# Minibinder variants against RimM

The target was ribosome maturation factor RimM from Bacillaceae.

Target sequence: MEWFNVGTIVNTHGVRGEVRVKSVSDFEEDRFQPGQEVYVEKPETETGYEPLVIKSSRPHKQFILLTFEGFHSIDDVDWMKNAALSVPETALAPLEETEYYFHEIIDADVYTEEGSHLGYVKEILTPGANDVWVVEPAEGRQDILIPYIEEVVQQVDVAEKRITVRVMKGMLPE

Starting binder sequence: MKLYMLTLEEALELVKEDPKEYKKILKRIEEIMKENPKAKYVALKIEDDGEAEILNYYESEEYVEVLRKRLEQNQ

Predicted structure:
Amino acid sequence: MEWFNVGTIVNTHGVRGEVRVKSVSDFEEDRFQPGQEVYVEKPETETGYEPLVIKSSRPHKQFILLTFEGFHSIDDVDWMKNAALSVPETALAPLEETEYYFHEIIDADVYTEEGSHLGYVKEILTPGANDVWVVEPAEGRQDILIPYIEEVVQQVDVAEKRITVRVMKGMLPE
Amino acid sequence: MKLYMLTLEEALELVKEDPKEYKKILKRIEEIMKENPKAKYVALKIEDDGEAEILNYYESEEYVEVLRKRLEQNQ
Repeated sequence: MEWFNVGTIVNTHGVRGEVRVKSVSDFEEDRFQPGQEVYVEKPETETGYEPLVIKSSRPHKQFILLTFEGFHSIDDVDWMKNAALSVPETALAPLEETEYYFHEIIDADVYTEEGSHLGYVKEILTPGANDVWVVEPAEGRQDILIPYIEEVVQQVDVAEKRITVRVMKGMLPE
Repeated sequence: MKLYMLTLEEALELVKEDPKEYKKILKRIEEIMKENPKAKYVALKIEDDGEAEILNYYESEEYVEVLRKRLEQNQ
């Protein structure tokens, strides 16, 4: 199971079990809503994390103030100071239709519109406004560079790990 | 890391000050010229530690320009 850091508990706040969280996500409103489940770092556990259910969430200066179900006083949360808050991969917010996580693209097979297998994505480069997918070729020795733009990438099937590209003049060796 | 779309000559000039990388890139270019004597451009990746690698080569500027436009918008 992959864990993704969503924030850090930097200190307690008051005596009624609030904690100050510094978020690493631009979408904290959705991630830190009451009822959402997050996981606090606790090294002595089997997974290294303890599940928490958010009871309340409110902004405070540059922090988010959270309380958790079952944690009612400073004594309940003091141990959490400096602990990471994380979520499992399955709890990540839904992406826009054209956005993909790194793991959805790596190792995906790449085909032409005609059905020819070009290879698989071995690396994603982020050199500018658009990512460039580096394809380990099925044949030959030269990596195929695929810019993630509408003119080239025609379809991404995440379930089948299959990418369809439109071959442009010069993209493939002659 | 950084990705460059360069002529063969430009790629060598970029790594000229690092003798190890220069020798490596020169050897790769010599291999490329044997495979396709019409090759004029390369995609050169340089890691943060200075390690350089040619990812592919190209005969014409058309696809090179498609890639180059996407790299220049990193600023």

Every structure and every effect on binding described here was predicted by computation, not measured.

## Helix 3 and the target loop around N130

The first variant carried R70->A in the binder's third helix, where the arginine had rested against target N130 and I149. Predicted binding was far stronger, and the variant became the parent, the design on which further substitutions were made and against which they were judged.

A70 kept the contact with target I149, added P147, and hydrogen-bonded to N130 through its backbone. The backbones of binder L71 and Q73 also bonded to target A129 and N130, respectively, although binder N74 lost contact with target G128. The short side chain probably let the helix end settle close enough for these main-chain interactions.

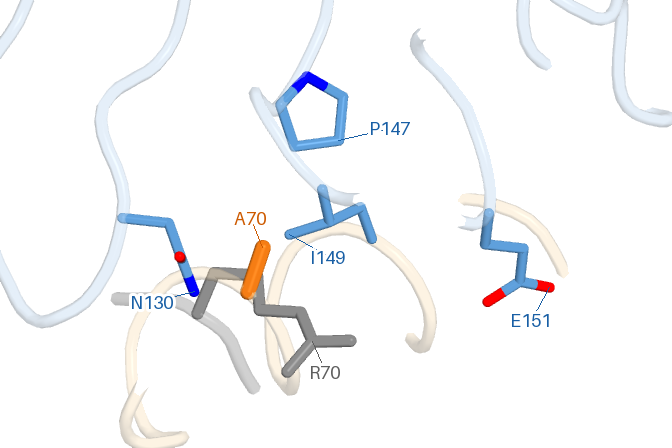
R70->A, with the old side chain in gray, the new one in orange, and target N130, P147, I149 and E151 in blue. Here and below, any dashes link polar atoms that lie close in one sampled model; the discussion ignores those that don't recur across predictions.

The next variant combined L71->I/E72->G. Binder L71 had touched target P127 and shared a backbone hydrogen bond with A129, while binder E72 had only grazed A129. The pair outperformed the parent in silico, and both substitutions were carried forward.

Contacts at the two positions were unchanged. Elsewhere, binder L3 gained contact with target L125, binder E47 came near the like-charged target E123, and binder Q73 lost its bond to target N130. These shifts did not clearly explain the gain, and neither substitution could be credited alone.

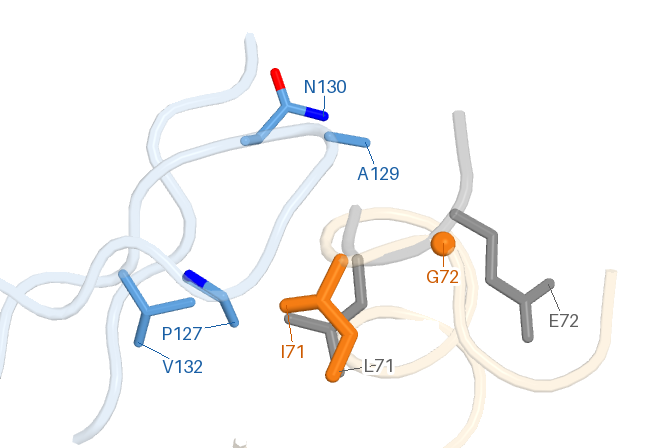
L71->I/E72->G beside target P127, A129, N130 and V132.

## The target's Q142 to P147 stretch and M168 loop

Y63->M replaced a tyrosine in binder helix 3 that hydrogen-bonded to the backbone of target L145 and lay against M168, G170 and M171. The variant underperformed in silico and was set aside. M63 retained target G170 and M171 and reached P147, but lost both M168 and the hydrogen bond. A flexible chain with no hydrogen-bond donor apparently could not replace a ring that combined packing with a polar anchor.

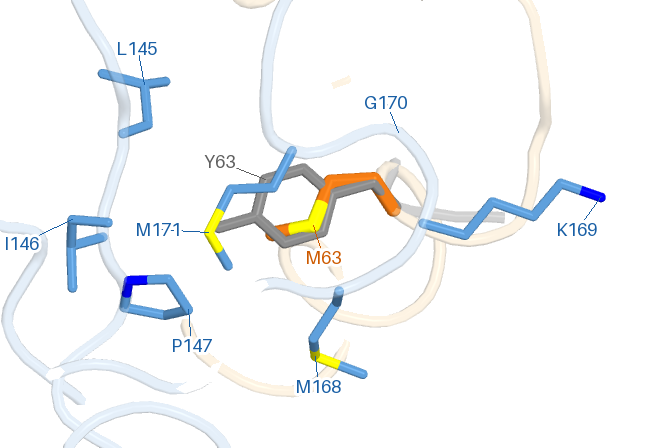
Y63->M among target L145, P147, M168, G170 and M171.

On binder strand 3, Y57->N removed a ring that leaned on target Q142. Predicted binding was about the same, and the parent was kept. N57 scarcely reached Q142, which suggested that the ring's contact had contributed little.

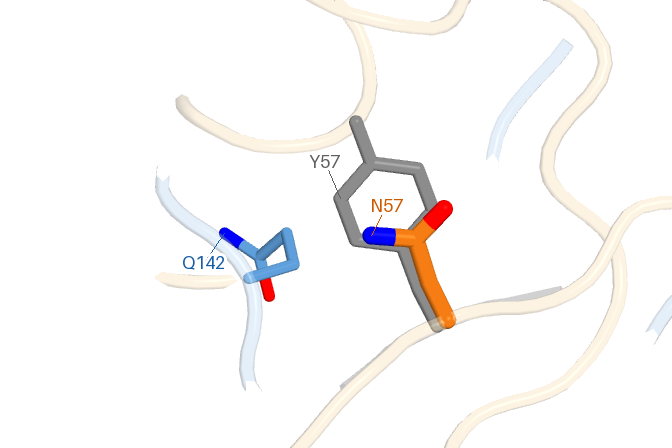
Y57->N next to target Q142.

Y63->W/I71->L altered both the tyrosine bridging target L145 and the M168 loop and the isoleucine contacting target P127 and A129. Predicted binding was weaker, so neither substitution was retained.

W63 kept target M168, G170 and M171 and added P147 and V152, but made no bond to L145. Binder L71 still touched target P127 without bonding to A129, and binder L3 and E62 lost their packing against target L125 and K169, respectively. Broader packing may have failed to repay the lost hydrogen bonds, though the two substitutions' effects could not be separated.

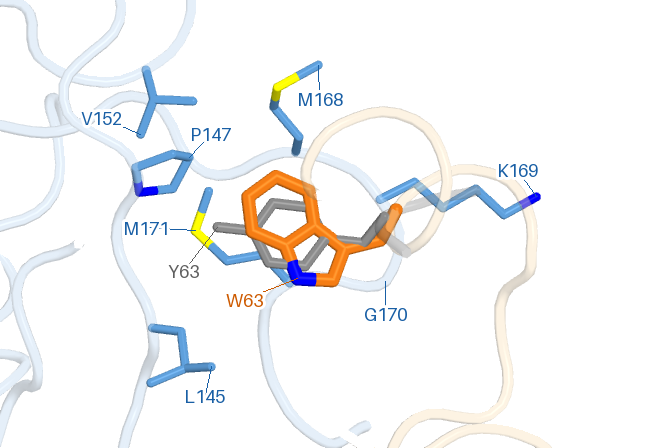
Y63->W with target L145, P147, V152 and the M168 to M171 loop.

N56->S shortened a strand 3 residue that touched target Q142 and hydrogen-bonded to the backbone of D143. This variant outperformed the parent in silico and took its place.

S56 preserved those interactions and added a hydrogen bond to target Q142, as did the backbone of binder Y57. The gain could have come from the new bonds or from a smaller side chain fitting more easily against the loop; this variant alone could not distinguish the two.

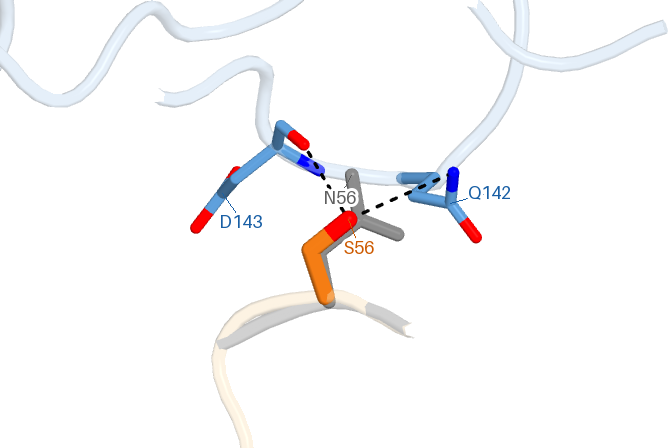
N56->S near target Q142 and D143, with the old binder laid onto the new pose.

## The surface at target P147 and I149

In Y58->F/A70->G, the binder's tyrosine had only skimmed target L145, G170 and M171, whereas its alanine sat against target P147 and I149 and bonded to N130. The combination underperformed in silico and was dropped.

F58 remained marginal to the interface. G70 kept the backbone bonding to target N130 but lost P147 and I149. Removing the methyl group was a plausible cause, especially as glycine also tends to destabilize helices, but a contribution from position 58 could not be excluded.

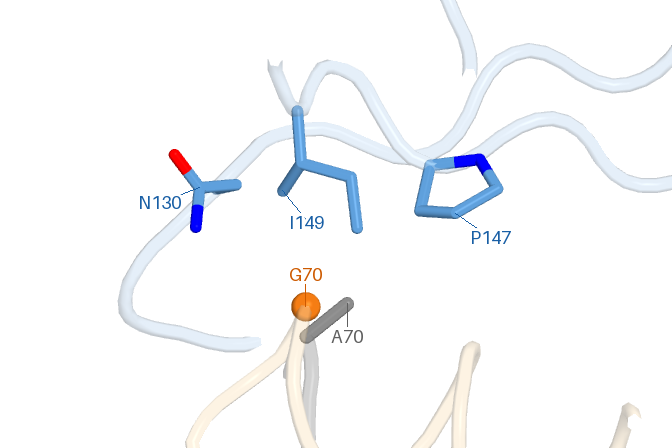
A70->G facing target N130, P147 and I149.

A70->L placed a larger hydrophobic group where alanine met target N130, P147 and I149. Binding was predicted to be weaker, and alanine stayed.

L70 touched all of those residues but kept only part of the backbone bonding to N130. On strand 3, binder S56 and Y57 lost their bonds to target Q142, while binder L55 gained a backbone bond to target D143. Like arginine, leucine was probably too bulky for the close approach that alanine allowed.

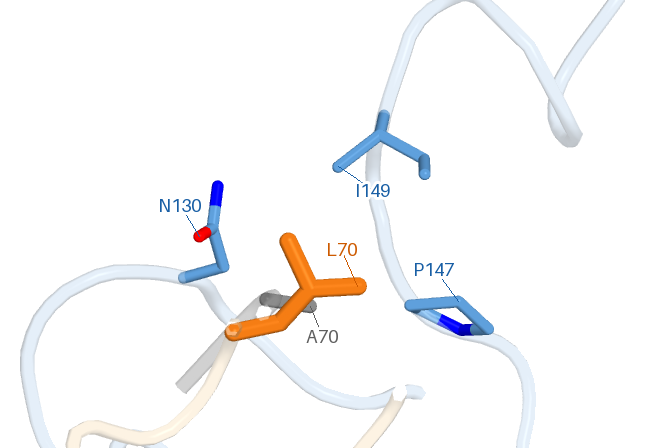
A70->L facing target N130, P147 and I149.

## Binder strand 3 and its surroundings

L8->I/S56->A paired a helix 1 position that had no persistent target contact with the serine bonded to target Q142 and D143. The variant performed on a par with the parent in silico and did not replace it. I8 stayed out of the interface, and A56 only brushed Q142 and D143. The serine's hydrogen bonds therefore appeared dispensable, unless the other substitution had compensated.

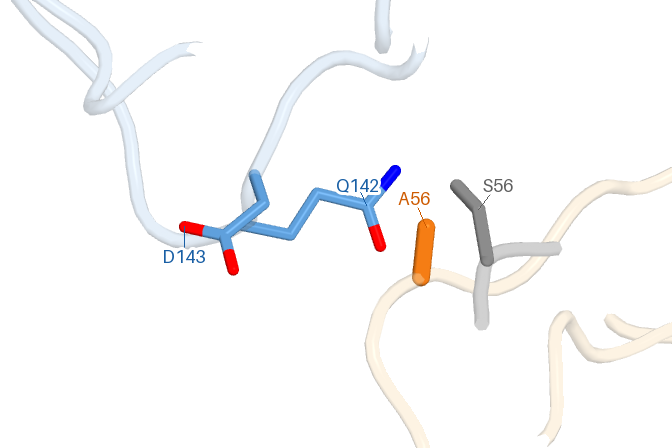
S56->A, from L8->I/S56->A, beside target Q142 and D143.

M5->L/S56->A removed the same hydrogen-bonding hydroxyl, this time alongside a change to a strand 1 methionine with no lasting target contact. Predicted binding was again essentially unchanged, and the parent stood.

L5 did not engage the target, and A56 again lay at the edge of contact with target Q142 and D143. Since alanine matched serine in two backgrounds, the earlier gain at position 56 probably owed more to small size than to hydrogen bonding.

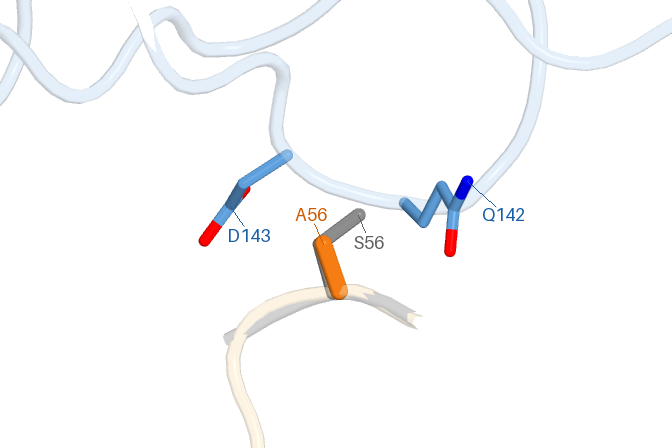
S56->A, from M5->L/S56->A, beside target Q142 and D143.

Y57->Q/E62->D came next. Binder Y57 had touched target Q142 and bonded to it through the backbone, and binder E62, in helix 3, had formed a salt bridge with target K169. The variant was level with the parent in silico and was not adopted.

Q57 kept the backbone bond without the packing, and D62 kept the salt bridge. Binder Y63 gained a backbone bond to target K169, while binder S56 lost its hydrogen bonds to the target. The shorter acid seemed sufficient to reach a flexible lysine.

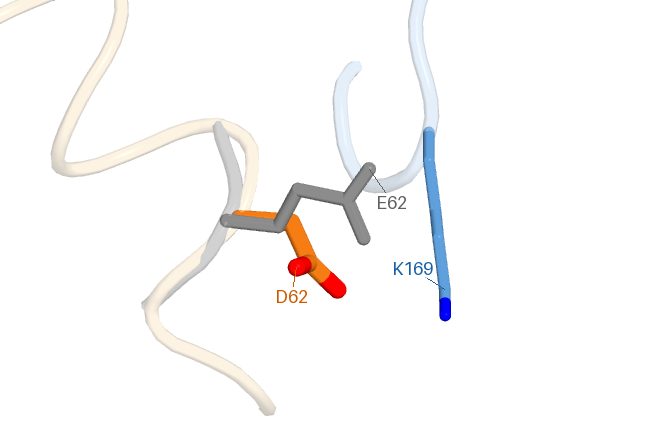
E62->D near target K169, with the old binder laid onto the new pose.

L55->M exchanged a strand 3 leucine that rested on target L145. Predicted binding hardly moved, so leucine remained. M55 touched target V134 as well as L145, and binder S56 again lost its bonds to target Q142 and D143. The site apparently accepted either hydrophobic side chain, with no net reward for extra reach.

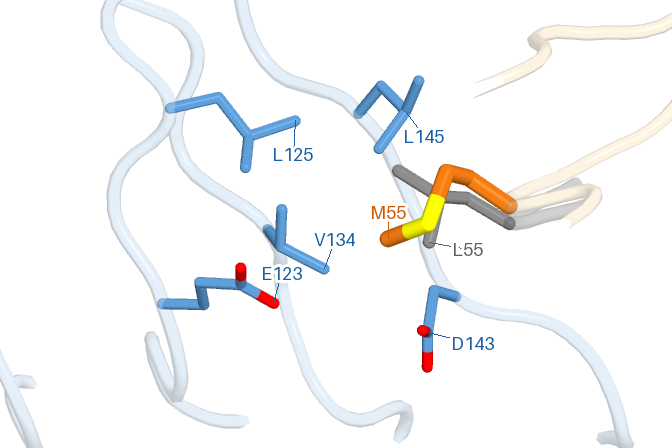
L55->M among target E123, L125, V134, D143 and L145.

## The target-facing side of helix 3

V66->W put a large ring where the binder's valine contacted target M168. The variant underperformed the parent in silico and was discarded. W66 spread across target P147, I149, E151, V152 and M168, but binder A70 lost contact with target I149. The ring may have wedged itself against the target at the expense of the snug fit one helical turn away.

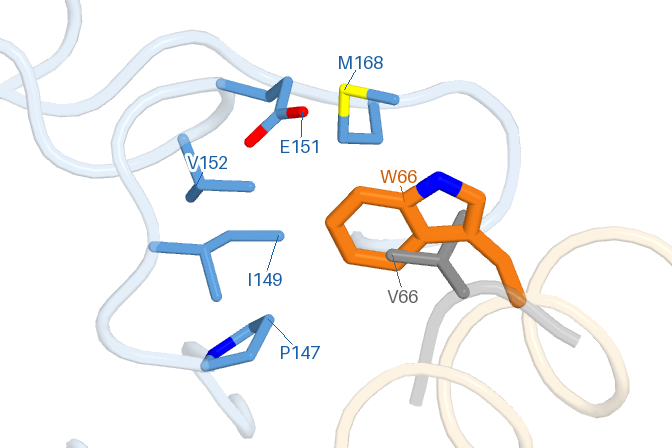
V66->W with target P147, I149, E151, V152 and M168.

Y63->V/A70->Q changed the tyrosine spanning target L145 and the M168 loop together with the alanine seated at target N130, P147 and I149. Predicted binding was far weaker, and the parent was retained.

V63 reached only target G170 and M171. Q70 touched target N130 and P147 and bonded to the D131 backbone, but lost I149 and the backbone bonding to N130. Contacts around target Q142 and D143 rearranged, and binder L3 left target V132. Disturbing both helix positions probably shifted the binder more widely, although the loss could not be apportioned between them.

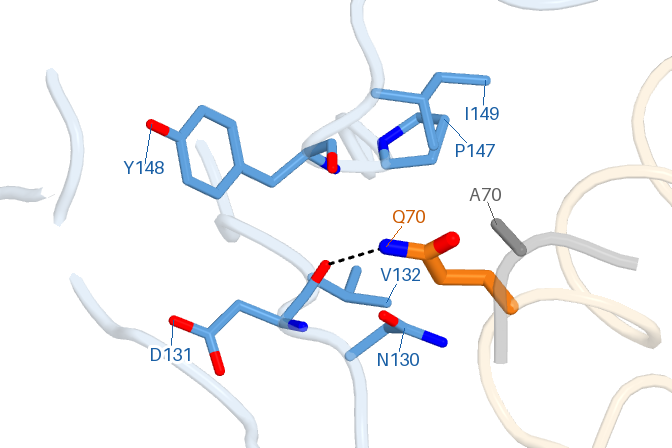
A70->Q near target N130, D131, P147 and I149.

Y63->H substituted a smaller polar ring for the tyrosine that bonded to target L145 and covered M168, G170 and M171. In silico it underperformed, and tyrosine was kept.

H63 preserved the bond to target L145 and the G170 and M171 contacts, and added a backbone bond to K169. However, neither it nor binder V66 touched target M168 any longer. The L145 bond alone thus seemed insufficient: of the residues tried at position 63, only tyrosine both made it and reached M168.

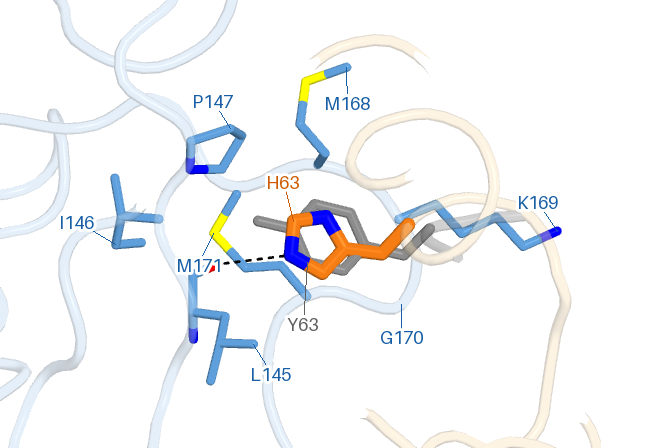
Y63->H among target L145, M168, K169, G170 and M171.

## The interface as a whole

The best design carried N56->S/R70->A/L71->I/E72->G. Its predicted binding was far stronger than that of the starting binder, and its interface was modelled with confidence.

Final binder sequence: MKLYMLTLEEALELVKEDPKEYKKILKRIEEIMKENPKAKYVALKIEDDGEAEILSYYESEEYVEVLRKAIGQNQ

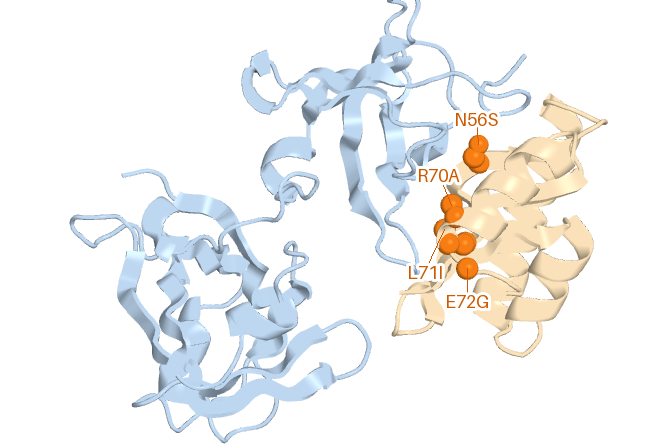
The final complex, with the target in pale blue, the binder in pale orange, and side chains that differ from the start as orange spheres.

The predictions favored a closely seated helix 3, anchored at binder positions 63 and 70. Alanine suited position 70, touching target P147 and I149 while leaving room for backbone bonds to N130. Tyrosine suited position 63, linking the target's L145 backbone to its M168 loop. Valine was preferred to tryptophan at 66, and I71 with G72 was favored as a pair.

Elsewhere the predictions were more permissive, accepting serine or alanine at binder position 56, leucine or methionine at 55, several side chains at 57, and either acid at 62 opposite target K169. They argued against bulk at 66 or 70, against the tested replacements for Y63 and, less certainly, against glycine at 70.